Designing a minibinder against hydroxyisourate hydrolase

The target is hydroxyisourate hydrolase from Actinomycetes, an enzyme of uric acid breakdown. The sequence used may be just one domain of it.

Target sequence: MRISAQAVDVVYGRPAAGVRVRIDRKITDVYGNADEWVTVAQAETDGDGCIDLQDWTVDHRLGPGPYRLVFDSDAYFATLGLSAAYKEVSVEVRLTDDSDGCQVEVRLAPYSYSMFFGLRG

Starting binder, 87 residues: VLGVSVEELRRMTLRELAEFLVAFFREAISSDDPAVSEYARRQYAYYEDFLSRVSSDADDEEERELAVNYARVAIHEYSQIARESAQ

Structure prediction before any mutation:
Amino acid sequence: MRISAQAVDVVYGRPAAGVRVRIDRKITDVYGNADEWVTVAQAETDGDGCIDLQDWTVDHRLGPGPYRLVFDSDAYFATLGLSAAYKEVSVEVRLTDDSDGCQVEVRLAPYSYSMFFGLRG
Amino acid sequence: VLGVSVEELRRMTLRELAEFLVAFFREAISSDDPAVSEYARRQYAYYEDFLSRVSSDADDEEERELAVNYARVAIHEYSQIARESAQ
């Protein structure tokens, strides 16, 4: 595994714990006509709003290529009795053989979000 | 290469899936292309370890779905590397 994640709740100024996140890999069908995202890993942010490399449901070393992280932010806000303007935050990342991976941070509010990412090195 | 469909993979247990991919990647290690052989060697090691840890209990359906998806990614990556080496 080569991706870590973090979620921050900017409404209450605290870690966003219990946020479900999935990692999808883009693949092309056998005939080369269509792309498909297939889920290869899942996790949930811990009490510090973090998903570390070992927290994913699988321990696969991710190969190079196009991936996305999808944060289920709507479900998170629902537990707080809030409605968000958006269902989820989707962050596309490209992994290469030259990097040890990346870290993705999202900062969540019901009507806005921001995201930050960095390469590990 | 086109010998397995998504439906065939989805009908497999975790053990059957791991055994299939162990056999597939073990054969691929013999490729003349170093990129194909190296990729196959990494996948073979992964699936041998995975097979050694497969529970005798009934498969967890969510775990099985993720394992099928990862297998599809591995076959996709293998096919891309093999296609490039055939040029």

The target's site comprises strand residues Arg25, Ile27, Thr28, Glu36 and Val38 through Gln42, and a loop from Thr57 to His60. The binder meets it mainly with helix 4, from Leu66 to Glu77, while Tyr46 of helix 3 reaches the loop. All structures and binding outcomes here are computed, not measured. Each candidate is made from, and compared with, the best design so far, called the reference.

The first candidate has tyrosine in place of Glu62 and alanine in place of Leu66, both in helix 4. Predicted affinity is severely compromised. Leu66 lies against target Thr39, Val40 and Gln42, and Glu62 grazes Gln42; neither replacement keeps a steady contact. Lost leucine packing is the likely cause, though the two mutations are not separated.

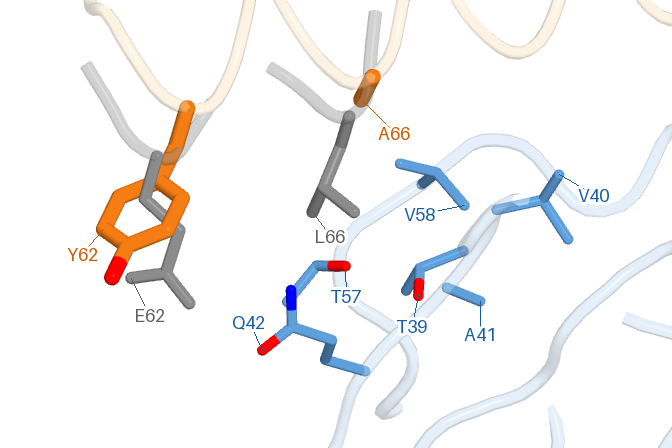
Alanine in place of Leu66 and tyrosine in place of Glu62 near target Thr39 to Gln42, with old side chains gray, new ones orange and target residues blue. These views use one predicted model apiece and draw its polar contacts as dashes; the text counts only contacts that most of the models share.

Farther along helix 4, tyrosine goes in place of His76 and valine in place of Glu77. Predicted binding shows essentially no change. Tyrosine keeps histidine's contacts with target Ile27 and Thr28 and adds a hydrogen bond to Thr28, while valine gives up the salt bridge to target Arg25. A gain and a loss may be cancelling, and the reference stays.

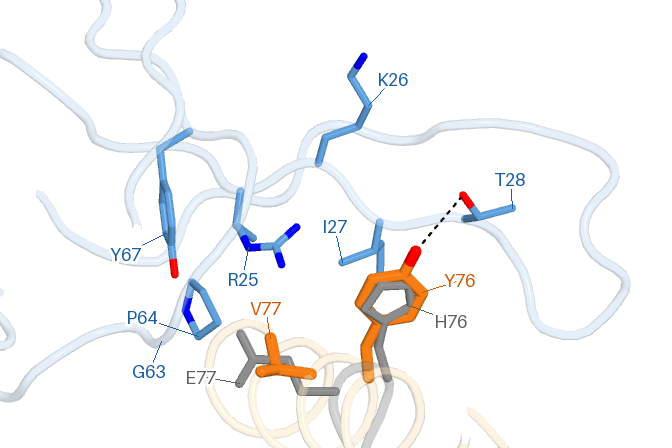
Tyrosine in place of His76 and valine in place of Glu77, near target Arg25 to Thr28 and Pro64.

With phenylalanine in place of His76, modelled affinity stands above that of the reference. The ring touches the same target residues, Ile27 and Thr28, and binder Leu66 now also reaches target Val58. A larger, less polar ring probably suits the isoleucine side chain better. This candidate becomes the reference.

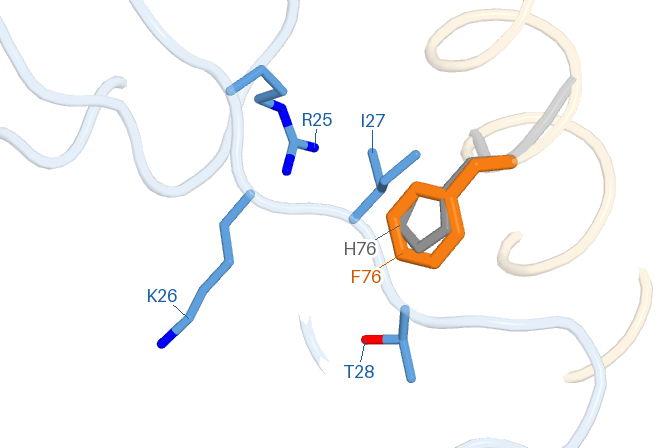
Phenylalanine in place of His76, beside target Arg25 to Thr28.

Next come glutamate in place of Gln43, in helix 3, and isoleucine in place of Leu66. The binder is predicted to be looser than the reference. Glu43 gains a hydrogen bond to target His60, but Ile66 keeps only target Val40 and Gln42, losing Thr39 and Val58. Branching nearer the backbone may fit this patch less well, although either mutation could be responsible.

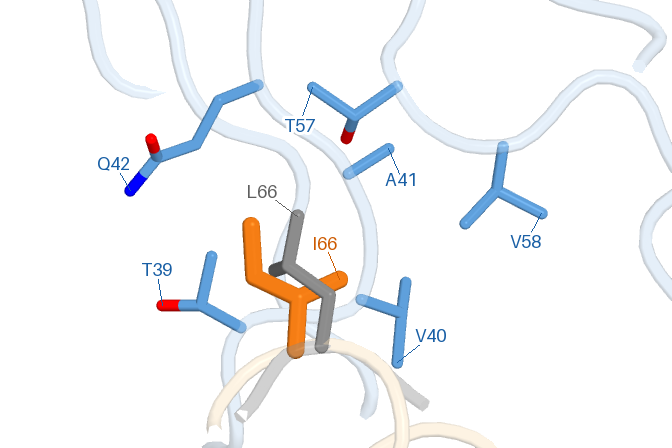
Isoleucine in place of Leu66, near target Thr39 to Gln42, Thr57 and Val58.

Methionine in place of Leu66 compromises predicted affinity. It retains target Thr39 and Val40 and picks up Ala41, but loses Gln42 and Val58. Since methionine is also hydrophobic, shape seems to matter: leucine's forked tip spans strand and loop, whereas the unbranched chain follows only the strand.

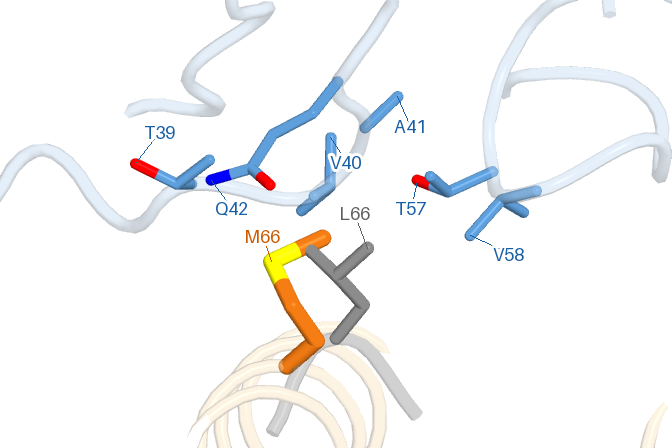
Methionine in place of Leu66, near target Thr39 to Gln42, Thr57 and Val58.

Valine in place of Phe76 brings a decrease in predicted binding. It still touches target Ile27 but no longer Thr28. Being nonpolar is apparently not enough here, and the side chain needs the reach to cover both.

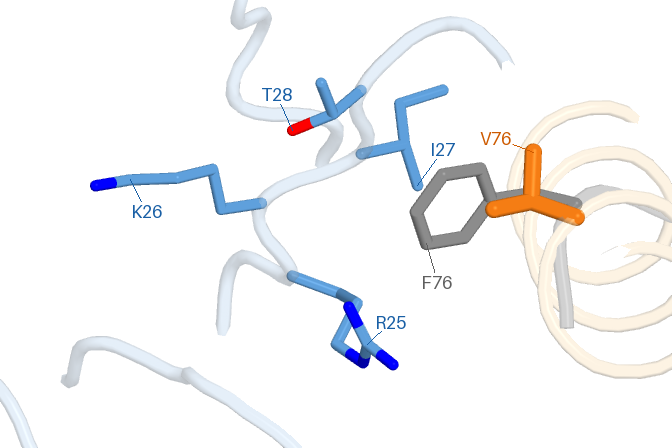
Valine in place of Phe76, beside target Arg25 to Thr28.

With glutamine in place of Glu16, in helix 2, and glutamate in place of Gln43, computed affinity stands below that of the reference. Neither position touches the target steadily before or after, so the contacts do not explain the result. The hydrogen bond seen earlier between binder Glu43 and target His60 does not recur.

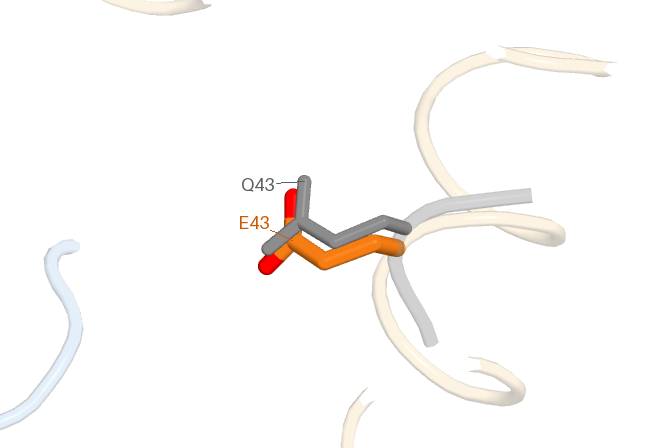
Glutamate in place of Gln43, with no target residue close enough to be drawn.

Another candidate has histidine in place of Leu66 and methionine in place of Arg83, near the end of helix 4. It is expected to bind far more loosely than the reference. His66 keeps target Thr39 and Gln42 but loses both valines, Val40 and Val58, while position 83 loses a faint contact with target Val30. A polar ring plausibly suits the valines poorly, though the methionine may share the blame.

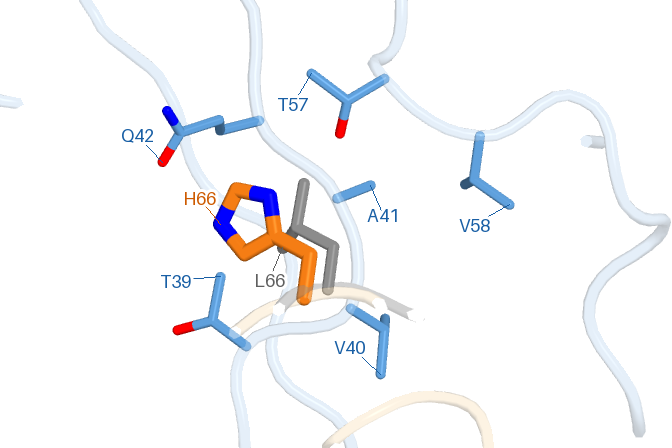
Histidine in place of Leu66, near target Thr39 to Gln42, Thr57 and Val58.

Phenylalanine in place of Arg53, in helix 3, together with histidine in place of Phe76, badly compromises predicted affinity. His76 touches target Ile27 and Thr28 and hydrogen bonds to the Thr28 backbone, but it undoes the earlier favorable mutation. Position 53 also loses a glancing contact with target Asp59, so removing a positive charge near that carboxylate may add to the cost.

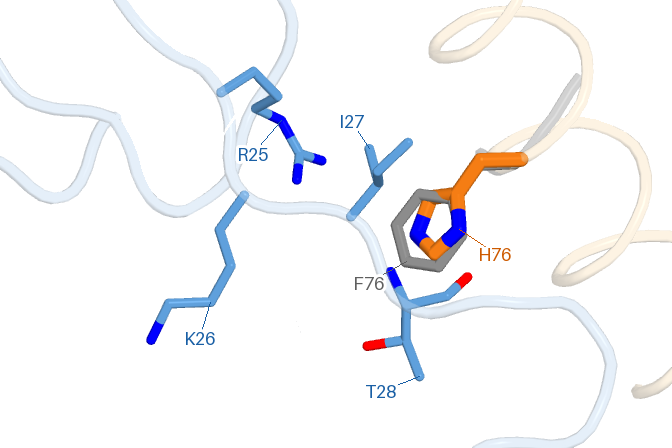
Histidine in place of Phe76, beside target Arg25 to Thr28.

Aspartate in place of Glu77 makes no appreciable change to predicted binding. The shorter side chain still forms the salt bridge with target Arg25, so either acid seems to serve. The reference keeps glutamate.

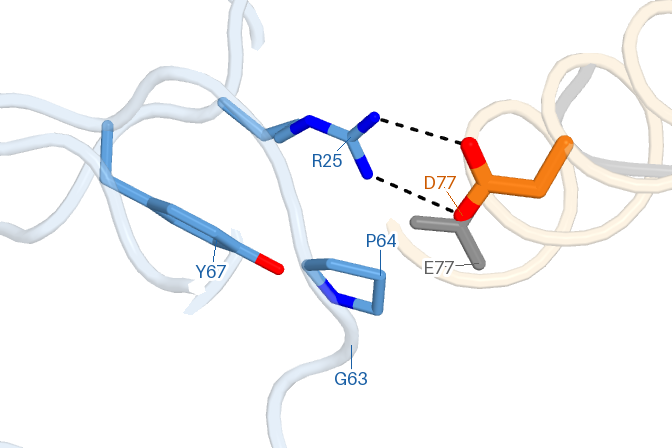
Aspartate in place of Glu77, near target Arg25, Gly63, Pro64 and Tyr67.

With valine in place of Tyr70, in helix 4, and aspartate in place of Glu77, modelled affinity stands above that of the reference. Tyr70 rests against target His60 and hydrogen bonds to the backbone of target Arg61. Val70 gives up that bond but touches target Val40, Val58 and His60, and binder Gln43 takes over from Tyr46 in hydrogen bonding to His60.

Asp77 keeps its salt bridge and was neutral alone, so the gain probably comes from valine, a compact nonpolar group nestling between strand and loop. Both mutations pass into the new reference.

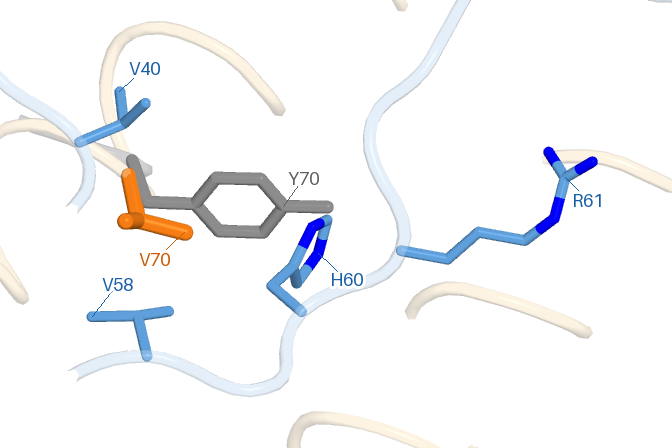
Valine in place of Tyr70, near target Val40, Val58, His60 and Arg61.

Asparagine in place of Leu66 gives a binder predicted to be looser than the reference. Contact with four target residues dwindles to a brush with Thr39 and Gln42. Asparagine resembles leucine in outline, but its polar amide is presumably a poor partner for target Val40 and Val58.

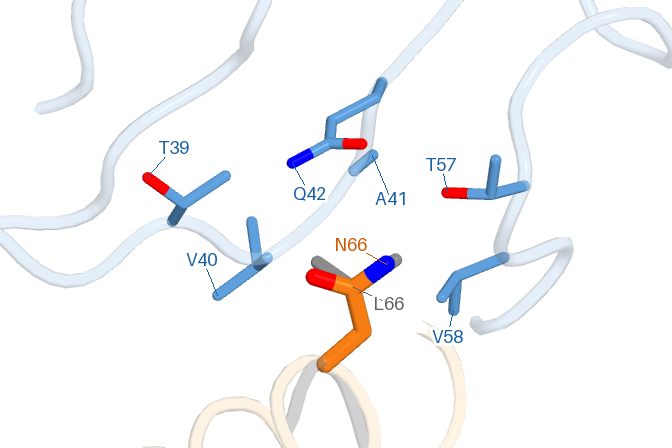
Asparagine in place of Leu66, near target Thr39 to Gln42, Thr57 and Val58.

Tyrosine in place of Phe76 leaves predicted affinity about unaltered. Both rings cover target Ile27 and Thr28, suggesting that the six-membered ring does the work and the hydroxyl adds little. Phenylalanine stays.

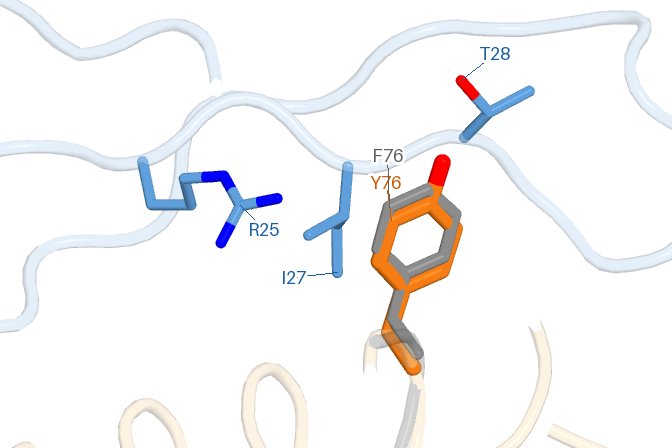
Tyrosine in place of Phe76, beside target Arg25, Ile27 and Thr28.

Phenylalanine in place of Asn69, in helix 4, causes a large decrease in predicted binding. Both side chains touch target Val38 and Thr39, but only asparagine hydrogen bonds to the Thr39 backbone. Binder Arg72 also loses target Ile27, though Val73 gains target Val40. The ring probably leaves a backbone group without a partner, and its bulk may shift the helix.

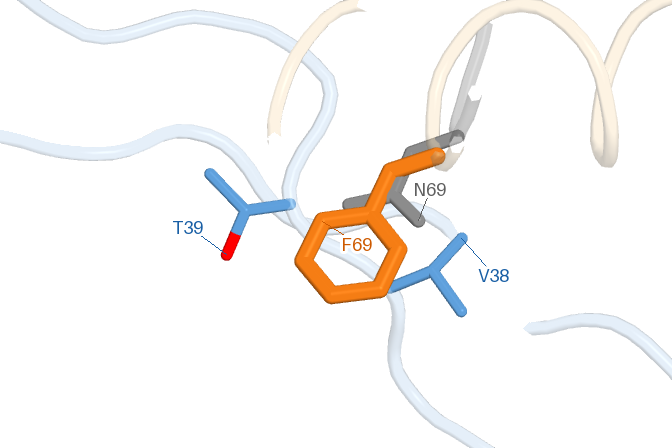
Phenylalanine in place of Asn69, beside target Val38 and Thr39.

With leucine in place of Ala18, in helix 2, and tryptophan in place of Tyr46, computed affinity stands far below that of the reference. Trp46 keeps target His60 and adds Val58, but binder Gln43 loses its hydrogen bond to His60. Position 18 has no steady target contact either way. Tryptophan may crowd the loop, or leucine may disturb the binder's fold; this candidate cannot distinguish them.

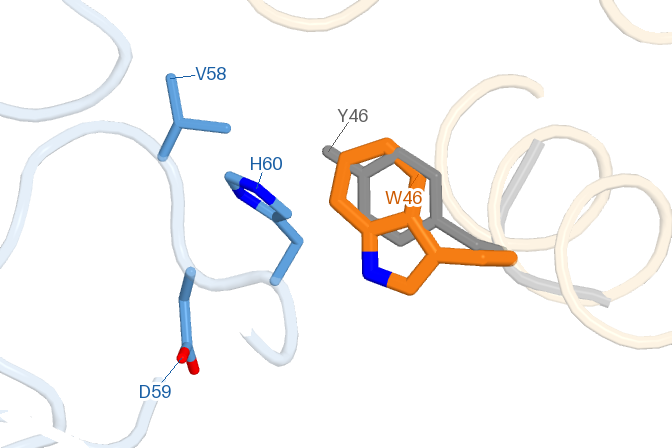
Tryptophan in place of Tyr46, beside target Val58, Asp59 and His60.

Alanine in place of Val73, in helix 4, with tyrosine in place of Phe76, is expected to bind more loosely than the reference. Tyr76 keeps target Ile27 and Thr28 and was neutral alone, which points to the alanine. Val73 leans on target Arg25, whereas Ala73 touches target Leu62 instead. A new hydrogen bond from binder Asp77 to the target Gly63 backbone apparently does not compensate.

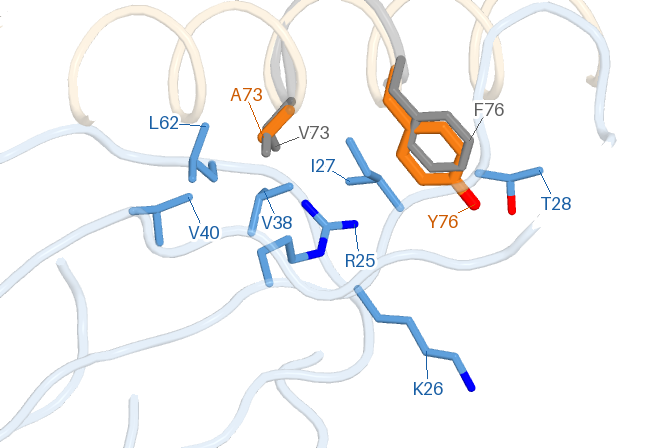
Alanine in place of Val73 and tyrosine in place of Phe76, near target Arg25 to Thr28, Val38, Val40 and Leu62.

The best design overall has valine in place of Tyr70, phenylalanine in place of His76 and aspartate in place of Glu77. Its interface is confidently modelled, and it is predicted to bind far better than the starting binder.

Final sequence: VLGVSVEELRRMTLRELAEFLVAFFREAISSDDPAVSEYARRQYAYYEDFLSRVSSDADDEEERELAVNVARVAIFDYSQIARESAQ

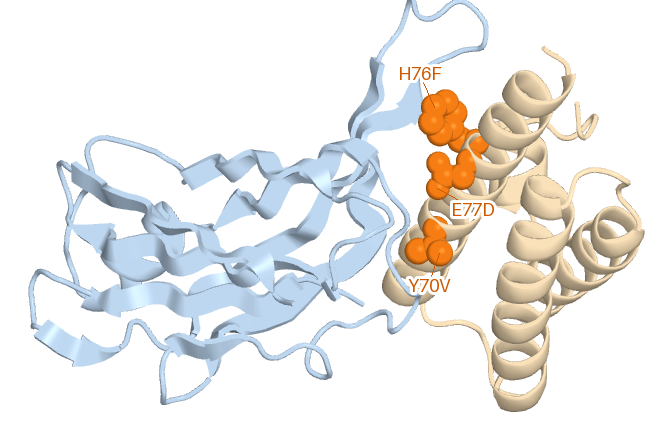
The whole final complex, with the target pale blue, the binder pale orange and the side chains that differ from the start as orange spheres.

For this target, the predictions favor a helix whose nonpolar side chains match the surface in size and shape. Binder Leu66 and a compact Val70 cover target Val40 and Val58, Val73 leans on target Arg25, and phenylalanine or tyrosine at 76 covers target Ile27 and Thr28. The favored polar contacts are Asn69 to the target Thr39 backbone and either acid at 77 to target Arg25. Binder Arg72 pairs with target Glu36, and Gln43 and Tyr46 meet target His60, though none of these three was varied alone.

The predictions argue against replacing Leu66, even with another hydrophobic residue, and against a bulky ring at 69, alanine at 73, or valine or histidine at 76. They also warn against trusting an extra hydrogen bond by itself, since several candidates gain one without any improvement in predicted binding.